The target is a phage tail assembly protein from Rhizobium sp. Root149, possibly a single domain of it.

Target sequence: MMMVTVTLKKPVEHDGGKLTELHFNREAEVGDMILASRFSTNEEKTAVMLAALSDTPLPLFKKIKLPDFNRILDQTKHLLSDLEGNE

Starting antibody Fv, with the heavy (H:) and light (L:) chains each numbered sequentially: VH: EVQLVESGGGLVQPGGSLRLSCAASGFTLSSYYMHWVRQAPGKGLEWVASINLGEGSTSYADSVKGRFTISADTSKNTAYLQMNSLRAEDTAVYYCARGGDWYTDVLSPELYFAYWGQGTLVTVSS VL: DIQMTQSPSSLSASVGDRVTITCRASQSINFSLAWYQQKPGKAPKLLIYSALFLQSGVPSRFSGSRSGTDFTLTISSLQPEDFATYYCQQGRRSTPKWTFGQGTKVEIK

Computed backbone of the complex, before any changes:
């Protein structure tokens, strides 16, 4: 199973949507890289890639607290390593 | 202005073939997902097939896999649906549709059917 | 495959009513859901994309919400032009098959 689920310790809300957990259920594609290339820093590119892989709207993803984001990054690094080189 | 115009529908016998066309204007076809969605008389919407030439991907509903082929001709800015081995249950209005515009706060707008043509009727009957 | 179960299949309502239509996905689709309106003899029209966001040109009386795999389209005050059939649709790159709910016909009471 390629699925990774990360439960947020601090859920986020936006306009009738609540994000309590993220499901990472696909491999990254060239389209994800093209989208991320519109951002200048590796941190932004990584966040955009993770938002895309979890089908999470960027306004909601941007509200994820940093401790939760670090847990997301740690648990999903295998999905990103080939796209970002030596992460 | 984005416009999609379907053509090629008509009456065909079971086992026959038709090719539908979707002439696109106001955008470059290869930059988007293009879809075919059908609606049998009095019934709901059913996705049929999708193509993105830039990513080289195609997908088909199980009900049409092996019988239908989606393709595109970028020089004519036109998508196609080749329908072979037609059956009575393929009778429907066939819509072509395009995904939403890129560069939004939502990271995959191309997967929603933002623009639709008027539809073309395919009737499969003896 | 992901199934979208839409309810109710039809409803009767009066102008000014608050109308709520729901879709349930058979498995997690995150926010990858859209809502469409279709009037007889016309192509569908996109109302809501990514579960929450209003398409340009769509009146603000339409809104979308999500709780887990349950999605809701709300019309806060039904207008005469809102009598139509409504469909939800899922679409994700992770499962590149697009599926629609069965539709909800909204009729005048």
């Amino acid at each position: 199973m390629m699925m990774v689920t990360v439960t947020l310790k601090k859920p986020v809300e936006h306009d009738g949507g609540k994000l309590t957990e993220l499901h990472f259920n696909r491999e990254a594609e060239v389209g994800d890289m093209i989208l991320a290339s519109r951002f200048s820093t590796n941190e932004e590119k990584t966040a955009v890639m993770l938002a895309a892989l979890s089908d999470t709207p960027l306004p909601l993803f941007k509200k994820i607290k940093l401790p939760d984001f670090n847990r997301i990054l740690d648990q999903t690094k295998h999905l990103l390593s080939d796209l970002e080189g030596n992460e | 202005e984005v416009q999609l115009v379907e053509s090629g529908g008509g009456l065909v016998q079971p086992g026959g073939s038709l090719r539908l066309s979707c002439a696109a204007s106001g955008f470059t076809l290869s930059s988007y997902y293009m879809h075919w969605v059908r609606q049998a008389p009095g019934k709901g919407l059913e996705w049929v097939a999708s193509i993105n030439l830039g990513e080289g991907s195609t997908s088909y509903a199980d009900s049409v896999k092996g019988r239908f082929t989606i393709s595109a001709d970028t020089s004519k800015n036109t998508a196609y649906l080749q329908m072979n081995s037609l059956r009575a249950e393929d009778t429907a209005v066939y819509y072509c549709a395009r995904g939403g515009d890129w560069y939004t706060d939502v990271l995959s707008p191309e997967l929603y059917f933002a623009y639709w043509g008027q539809g073309t009727l395919v009737t499969v009957s003896s | 495959d992901i199934q979208m179960t839409q309810s109710p299949s039809s409803l009767s309502a009066s102008v000014g009513d608050r109308v709520t239509i729901t879709c349930r996905a058979s498995q997690s689709i995150n926010f990858s859901l859209a809502w469409y309106q279709q009037k007889p003899g016309k192509a569908p029209k996109l109302l809501i994309y990514s579960a929450l966001f209003l398409q340009s040109g769509v009146p603000s009386r339409f809104s979308g919400s999500r709780s887990g795999t349950d999605f809701t389209l709300t019309i806060s005050s039904l207008q005469p032009e809102d009598f139509a059939t409504y469909y939800c649709q899922q679409g994700r790159r992770s499962t590149p098959k697009w599926t629609f709910g069965q539709g909800t016909k909204v009729e005048i009471k």

Every structure and every effect on binding described here was computed by a model that predicts and scores interfaces, and none was measured.

Trial 1 combined H:E55H in CDR-H2 with L:S32N in CDR-L1. H:E55 lay near another negative charge, target E29, while L:S32 only grazed target D55. The variant scored about level with the starting design, which remained the incumbent. H:H55 had no lasting contact with the target, and L:N32 packed against target D55 and hydrogen-bonded to it. Nearby, however, L:S28 and L:N30 lost contacts with target H23, and L:F31 lost its backbone hydrogen bond to target D55. Gains and losses may have cancelled.

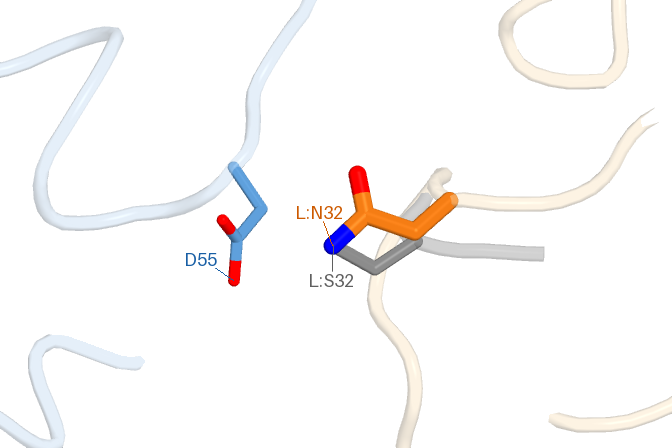
L:S32N beside target D55, with the old side chain in gray, the new one in orange and the target in blue. Throughout, dashed lines are the polar contacts of just the one model drawn; only those that persist from model to model count as bonds in the text.

Trial 2 paired L:N30G with L:L52F. In CDR-L1, L:N30 had hydrogen-bonded to target D55 and to the backbone of target H23 and S54. In CDR-L2, L:L52 had rested on target G17. By the model, this variant was far less likely to bind than the incumbent, and it could not be placed on the target with confidence. Glycine has no side chain to make the asparagine's hydrogen bonds, and phenylalanine may be too bulky for the target loop it faces. Either could have been responsible.

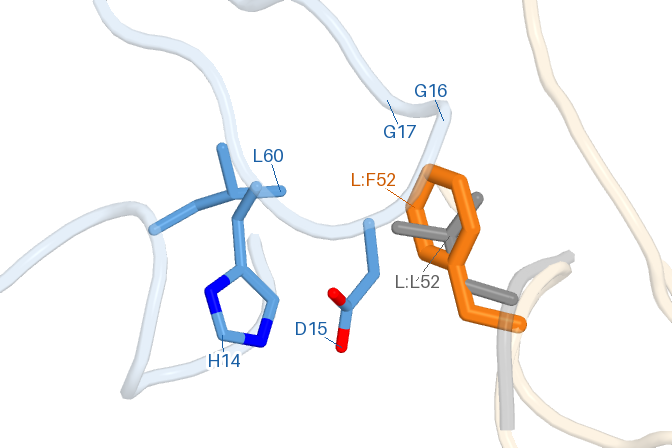
L:L52F overlaid on the earlier design's pose, with target H14, D15, G16, G17 and L60.

Trial 3 made the CDR-L3 substitutions L:R93K/L:P96K. L:R93 had formed salt bridges with target E29 and D32 while packing against the like-charged target R26, and L:P96 had no regular contact. The modelled interaction got stronger, and this variant became the incumbent. L:K93 kept the bridge to target D32 and stayed against R26, but no longer paired with E29. L:K96 made no consistent contact. These contacts do not explain the gain, though replacing a proline could have let the loop settle differently.

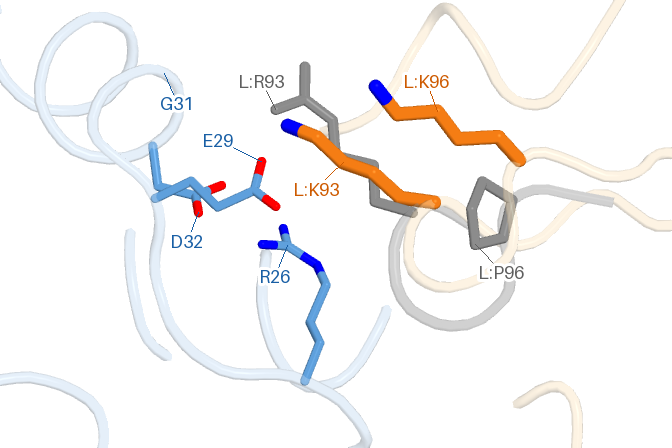
L:R93K/L:P96K with target R26, E29, G31 and D32.

Trial 4 changed the same loop with L:R92N/L:S94D. In the incumbent, L:R92 only brushed target N25, and L:S94 packed against target R26. The variant underperformed in silico and was dropped. L:D94 still lay against target R26 but formed no salt bridge, while L:N92 had no stable contact. Placing an acid beside a base does not guarantee an ion pair, although the shorter side chain at L:92 could equally have caused the decline.

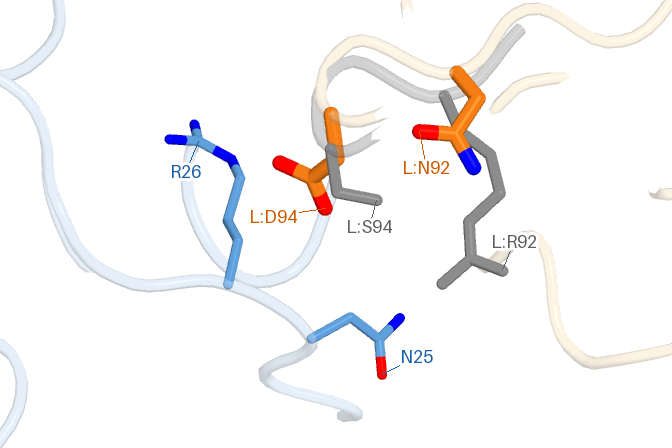
L:R92N/L:S94D with target N25 and R26.

Trial 5 introduced H:E110G/L:N30D/L:K93S. H:E110, in CDR-H3, had no persistent contact. L:N30 held its hydrogen bonds to target H23, S54 and D55, and L:K93 bridged to target D32 while lying against R26. This design scored above the incumbent and replaced it.

H:G110 still had no steady contact with the target. L:D30 hydrogen-bonded to target H23, at the price of sitting near the like-charged D55. L:S93 hydrogen-bonded to target R26 and D55, with its backbone also engaging D55, and L:K96 now formed a salt bridge with target E29. A small neutral hydroxyl can both donate and accept hydrogen bonds, which plausibly suits a site between an arginine and an aspartate. This trial alone could not divide the credit among the substitutions.

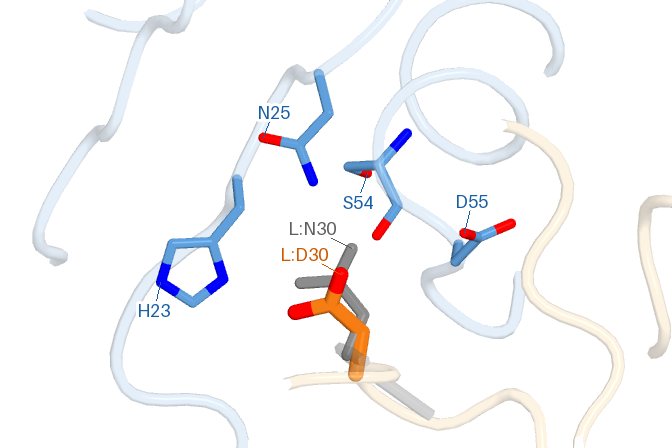
L:N30D with target H23, N25, S54 and D55.

Trial 6 was the single reversion L:S93K, replacing the serine that linked target R26 and D55. The model judged the variant less likely to bind, so the serine stayed. L:K93 lost those hydrogen bonds and was left with only an unfavorable approach to target R26. A new salt bridge between L:R92 and target D55 did not compensate. Because nothing else changed, this comparison showed that serine was preferred to lysine in this background, probably because it bonded to the target's arginine instead of repelling it.

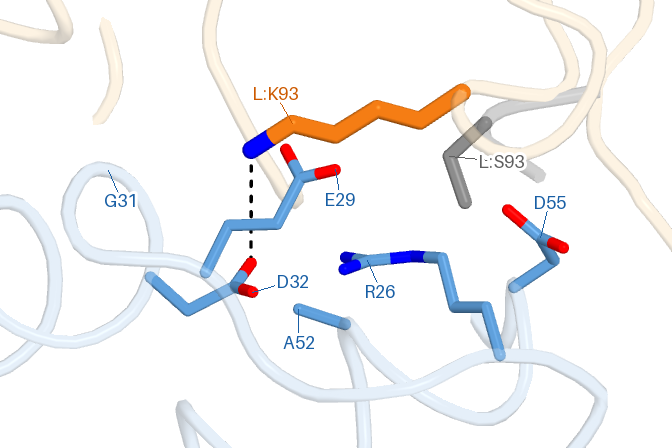
L:S93K with target R26, E29, G31, D32, A52 and D55.

Trial 7 tested H:L111V/L:D30H. H:L111, in CDR-H3, had marginal contact with target D55, while L:D30 packed on that residue and hydrogen-bonded to target H23. The variant scored far below the incumbent. H:V111 fell out of contact, and L:H30 hydrogen-bonded to target T56 instead. H:P109 came to rest on target D55, but L:F31 and L:S93 lost their backbone hydrogen bonds to it, and L:S93 also lost its bond to target R26. The larger histidine may have displaced the light-chain loops, though the valine's share is unknown.

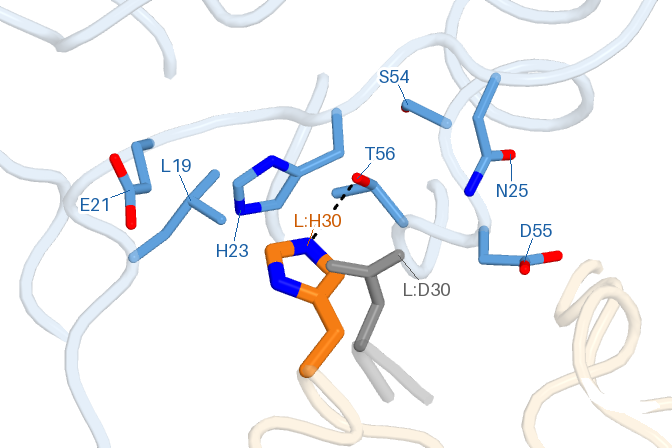
L:D30H with target L19, E21, H23, N25, S54, D55 and T56.

Trial 8 brought together H:G54L/L:L52R/L:R92L. H:G54, in CDR-H2, lightly touched target I34. L:L52 packed against target H14 and G16, and L:R92 skimmed target N25 and D55. The modelled interaction became much weaker, with no reliable pose, and the incumbent stood. The cause could not be isolated, but L:52 is worth noting: both variants that replaced its leucine with something larger lost their pose. That suggests a preference for a modest nonpolar side chain, although other substitutions accompanied it each time.

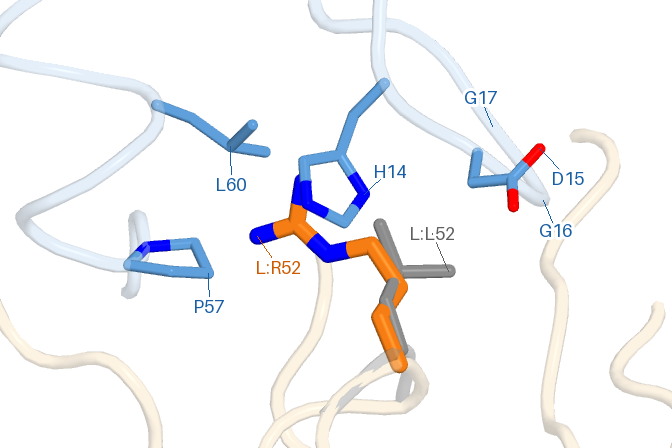
L:L52R superimposed on the earlier design's pose, with target H14, D15, G16, G17, P57 and L60.

Trial 9 changed only L:F31L, in CDR-L1. The phenylalanine ring had packed against target L19, P57 and L60, while its backbone hydrogen-bonded to that of target D55. The variant fell far short of the incumbent in silico, and the model found no convincing placement for it. Leucine is also hydrophobic, so that property alone was evidently not enough. A broad, flat ring probably spans this nonpolar patch in a way that a smaller, branched side chain cannot.

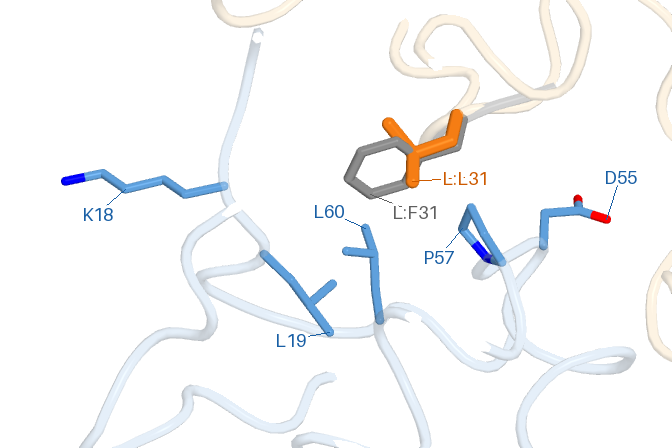
L:F31L laid over the earlier design's pose, with target K18, L19, D55, P57 and L60.

Trial 10 combined H:Y103R with L:F31Y. H:Y103, in CDR-H3, made glancing contact with target R38, and L:F31 occupied the patch formed by target L19, P57 and L60. The pair scored below the incumbent and was not kept. L:Y31 preserved the ring's packing and the backbone bond, and added a hydrogen bond to target H14. L:S28 also gained a hydrogen bond, to target H23. However, H:R103 had no steady contact, H:W102 left target L35, and L:F53 left target H14 and P59. The hydroxyl may have crowded L:F53, or the new arginine may have been repelled by target R38. Either way, extra hydrogen bonds did not ensure a stronger predicted interface.

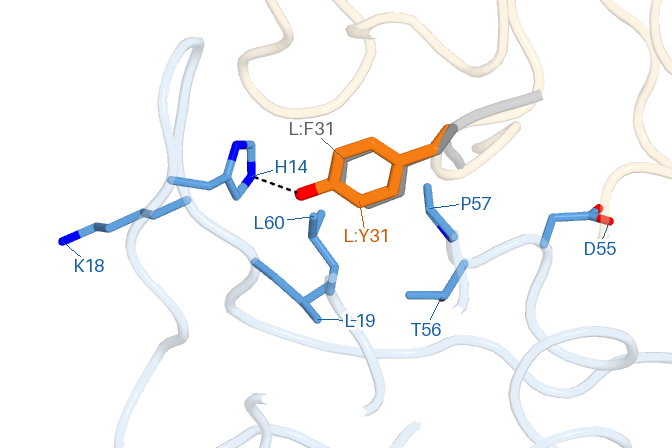
L:F31Y with target H14, K18, L19, D55, T56, P57 and L60.

Trial 11 made L:R92N on its own, replacing an arginine that only grazed target N25 and D55. By the model, the variant was much less likely to bind than the incumbent. L:N92 had no lasting contact, L:F31 lost its backbone bond to target D55, and L:S94 came off target R26, although H:V106 gained packing on target F39. The long arginine may have helped to position the neighboring loops despite its faint contacts. The result also suggests that L:R92N contributed to the decline in trial 4.

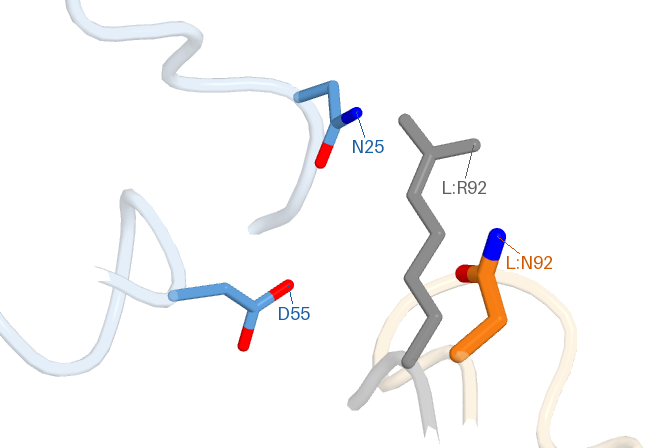
L:R92N with target N25 and D55.

Trial 12 placed another residue at that lightly engaged position, with L:R92Y. The variant outperformed the incumbent in silico and took its place. L:Y92 hydrogen-bonded to target N25 and packed against target D55, turning marginal contacts into definite ones. A positive charge was therefore not required here. Taken with the asparagine result, this suggests that the position rewards reach and bulk, which tyrosine supplies with a rigid ring and a polar tip.

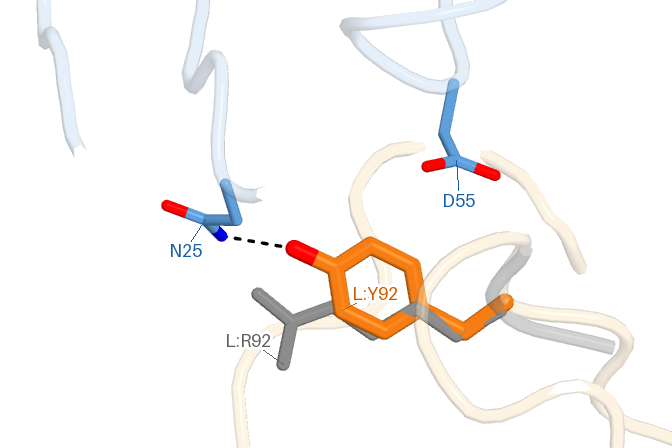
L:R92Y with target N25 and D55.

Trial 13 altered the surrounding CDR-L3 residues with L:G91S/L:S93V/L:S94I. L:G91 had just reached target D55, L:S93 hydrogen-bonded to target R26 and D55, and L:S94 packed on target R26. The variant scored far below the incumbent and yielded no trustworthy pose. Valine cannot make the serine's side-chain hydrogen bonds, and branched hydrophobic residues seem poorly matched to this charged surface. Adding a side chain at L:91 may also have strained the loop.

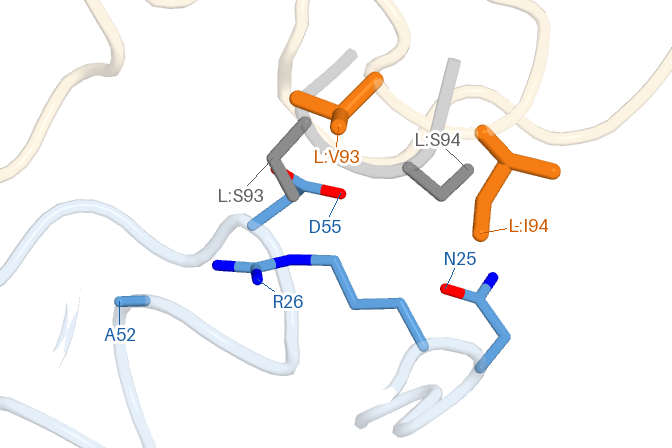
L:S93V/L:S94I with target N25, R26, A52 and D55.

Trial 14 was L:F31T, again replacing the ring that lay against target L19, P57 and L60. The modelled interaction weakened sharply, and no confident pose emerged. Threonine is small and partly polar, so it would probably leave much of the patch uncovered. Of the replacements at this position, only the aromatic tyrosine had retained the packing.

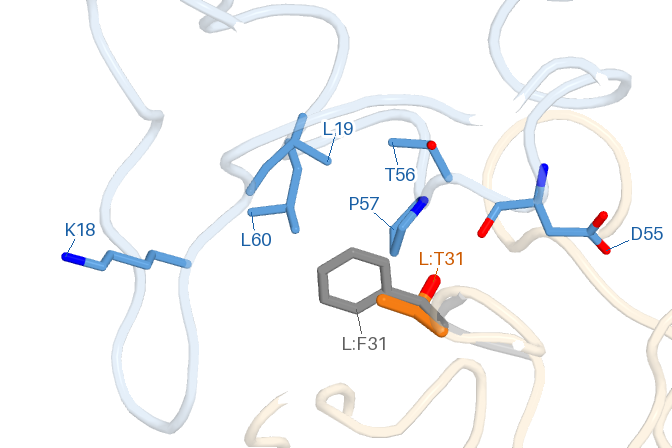
L:F31T overlaid on the earlier design's pose, with target K18, L19, D55, T56, P57 and L60.

Trial 15 joined H:S108G to L:S32N. H:S108, in CDR-H3, had no regular contact, whereas L:S32 by now packed against target D55 and hydrogen-bonded to it. The variant underperformed the incumbent by a wide margin and could not be confidently positioned. L:S32N had been part of a neutral pair in trial 1, when the serine was scarcely engaged. The closer fit around target D55 may since have left no room for asparagine, or the glycine may have loosened CDR-H3.

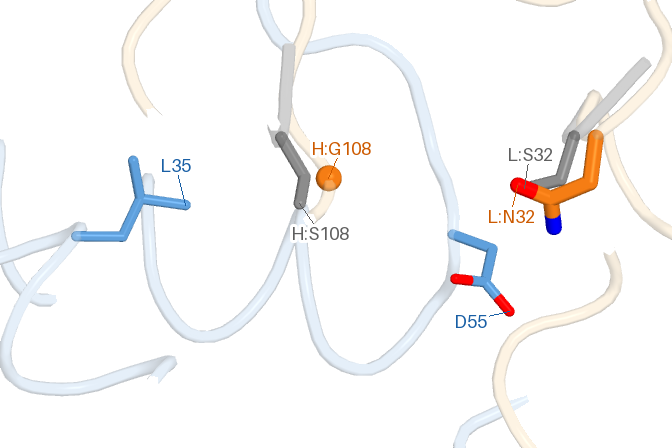
H:S108G/L:S32N with target L35 and D55.

The best design was therefore the one from trial 12, carrying H:E110G/L:N30D/L:R92Y/L:R93S/L:P96K relative to the start. It scored far above the starting design, although its predicted interface was only moderately confident.

Final sequence: VH: EVQLVESGGGLVQPGGSLRLSCAASGFTLSSYYMHWVRQAPGKGLEWVASINLGEGSTSYADSVKGRFTISADTSKNTAYLQMNSLRAEDTAVYYCARGGDWYTDVLSPGLYFAYWGQGTLVTVSS VL: DIQMTQSPSSLSASVGDRVTITCRASQSIDFSLAWYQQKPGKAPKLLIYSALFLQSGVPSRFSGSRSGTDFTLTISSLQPEDFATYYCQQGYSSTKKWTFGQGTKVEIK

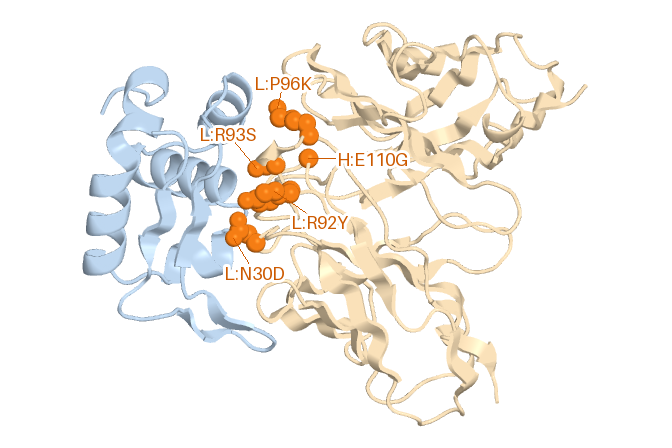
The whole final complex, with the target in pale blue, the binder in pale orange and the side chains that differ from the start as orange spheres.

Against this target, the predictions favor an interface carried mainly by the light chain. The clearest preference is for an aromatic ring at L:31, with phenylalanine the best supported, covering target L19, P57 and L60 while its backbone bonds to target D55. Around target N25, R26 and D55, the model favors tyrosine at L:92 and a small hydroxyl-bearing residue at L:93, both supported by single substitutions.

Less directly, the predictions support a compact hydrogen-bonding residue at L:30 facing target H23, serines at L:32 and L:94, leucine at L:52 against target H14 and G16, and lysine at L:96 paired with target E29. L:F53 extends the nonpolar contact over target P57, P59 and L60, and H:W102, H:V106, H:L107 and H:P109 add packing across target L35, R38, P57 and L58, though none of these binder residues was varied.

The changes to avoid, by the model, are leucine or threonine at L:31, asparagine at L:92, and a return to lysine at L:93 beside target R26. Larger side chains at L:30 and L:52, and branched hydrophobic ones at L:93 and L:94, also appeared only in poorly scoring variants, but always alongside other substitutions.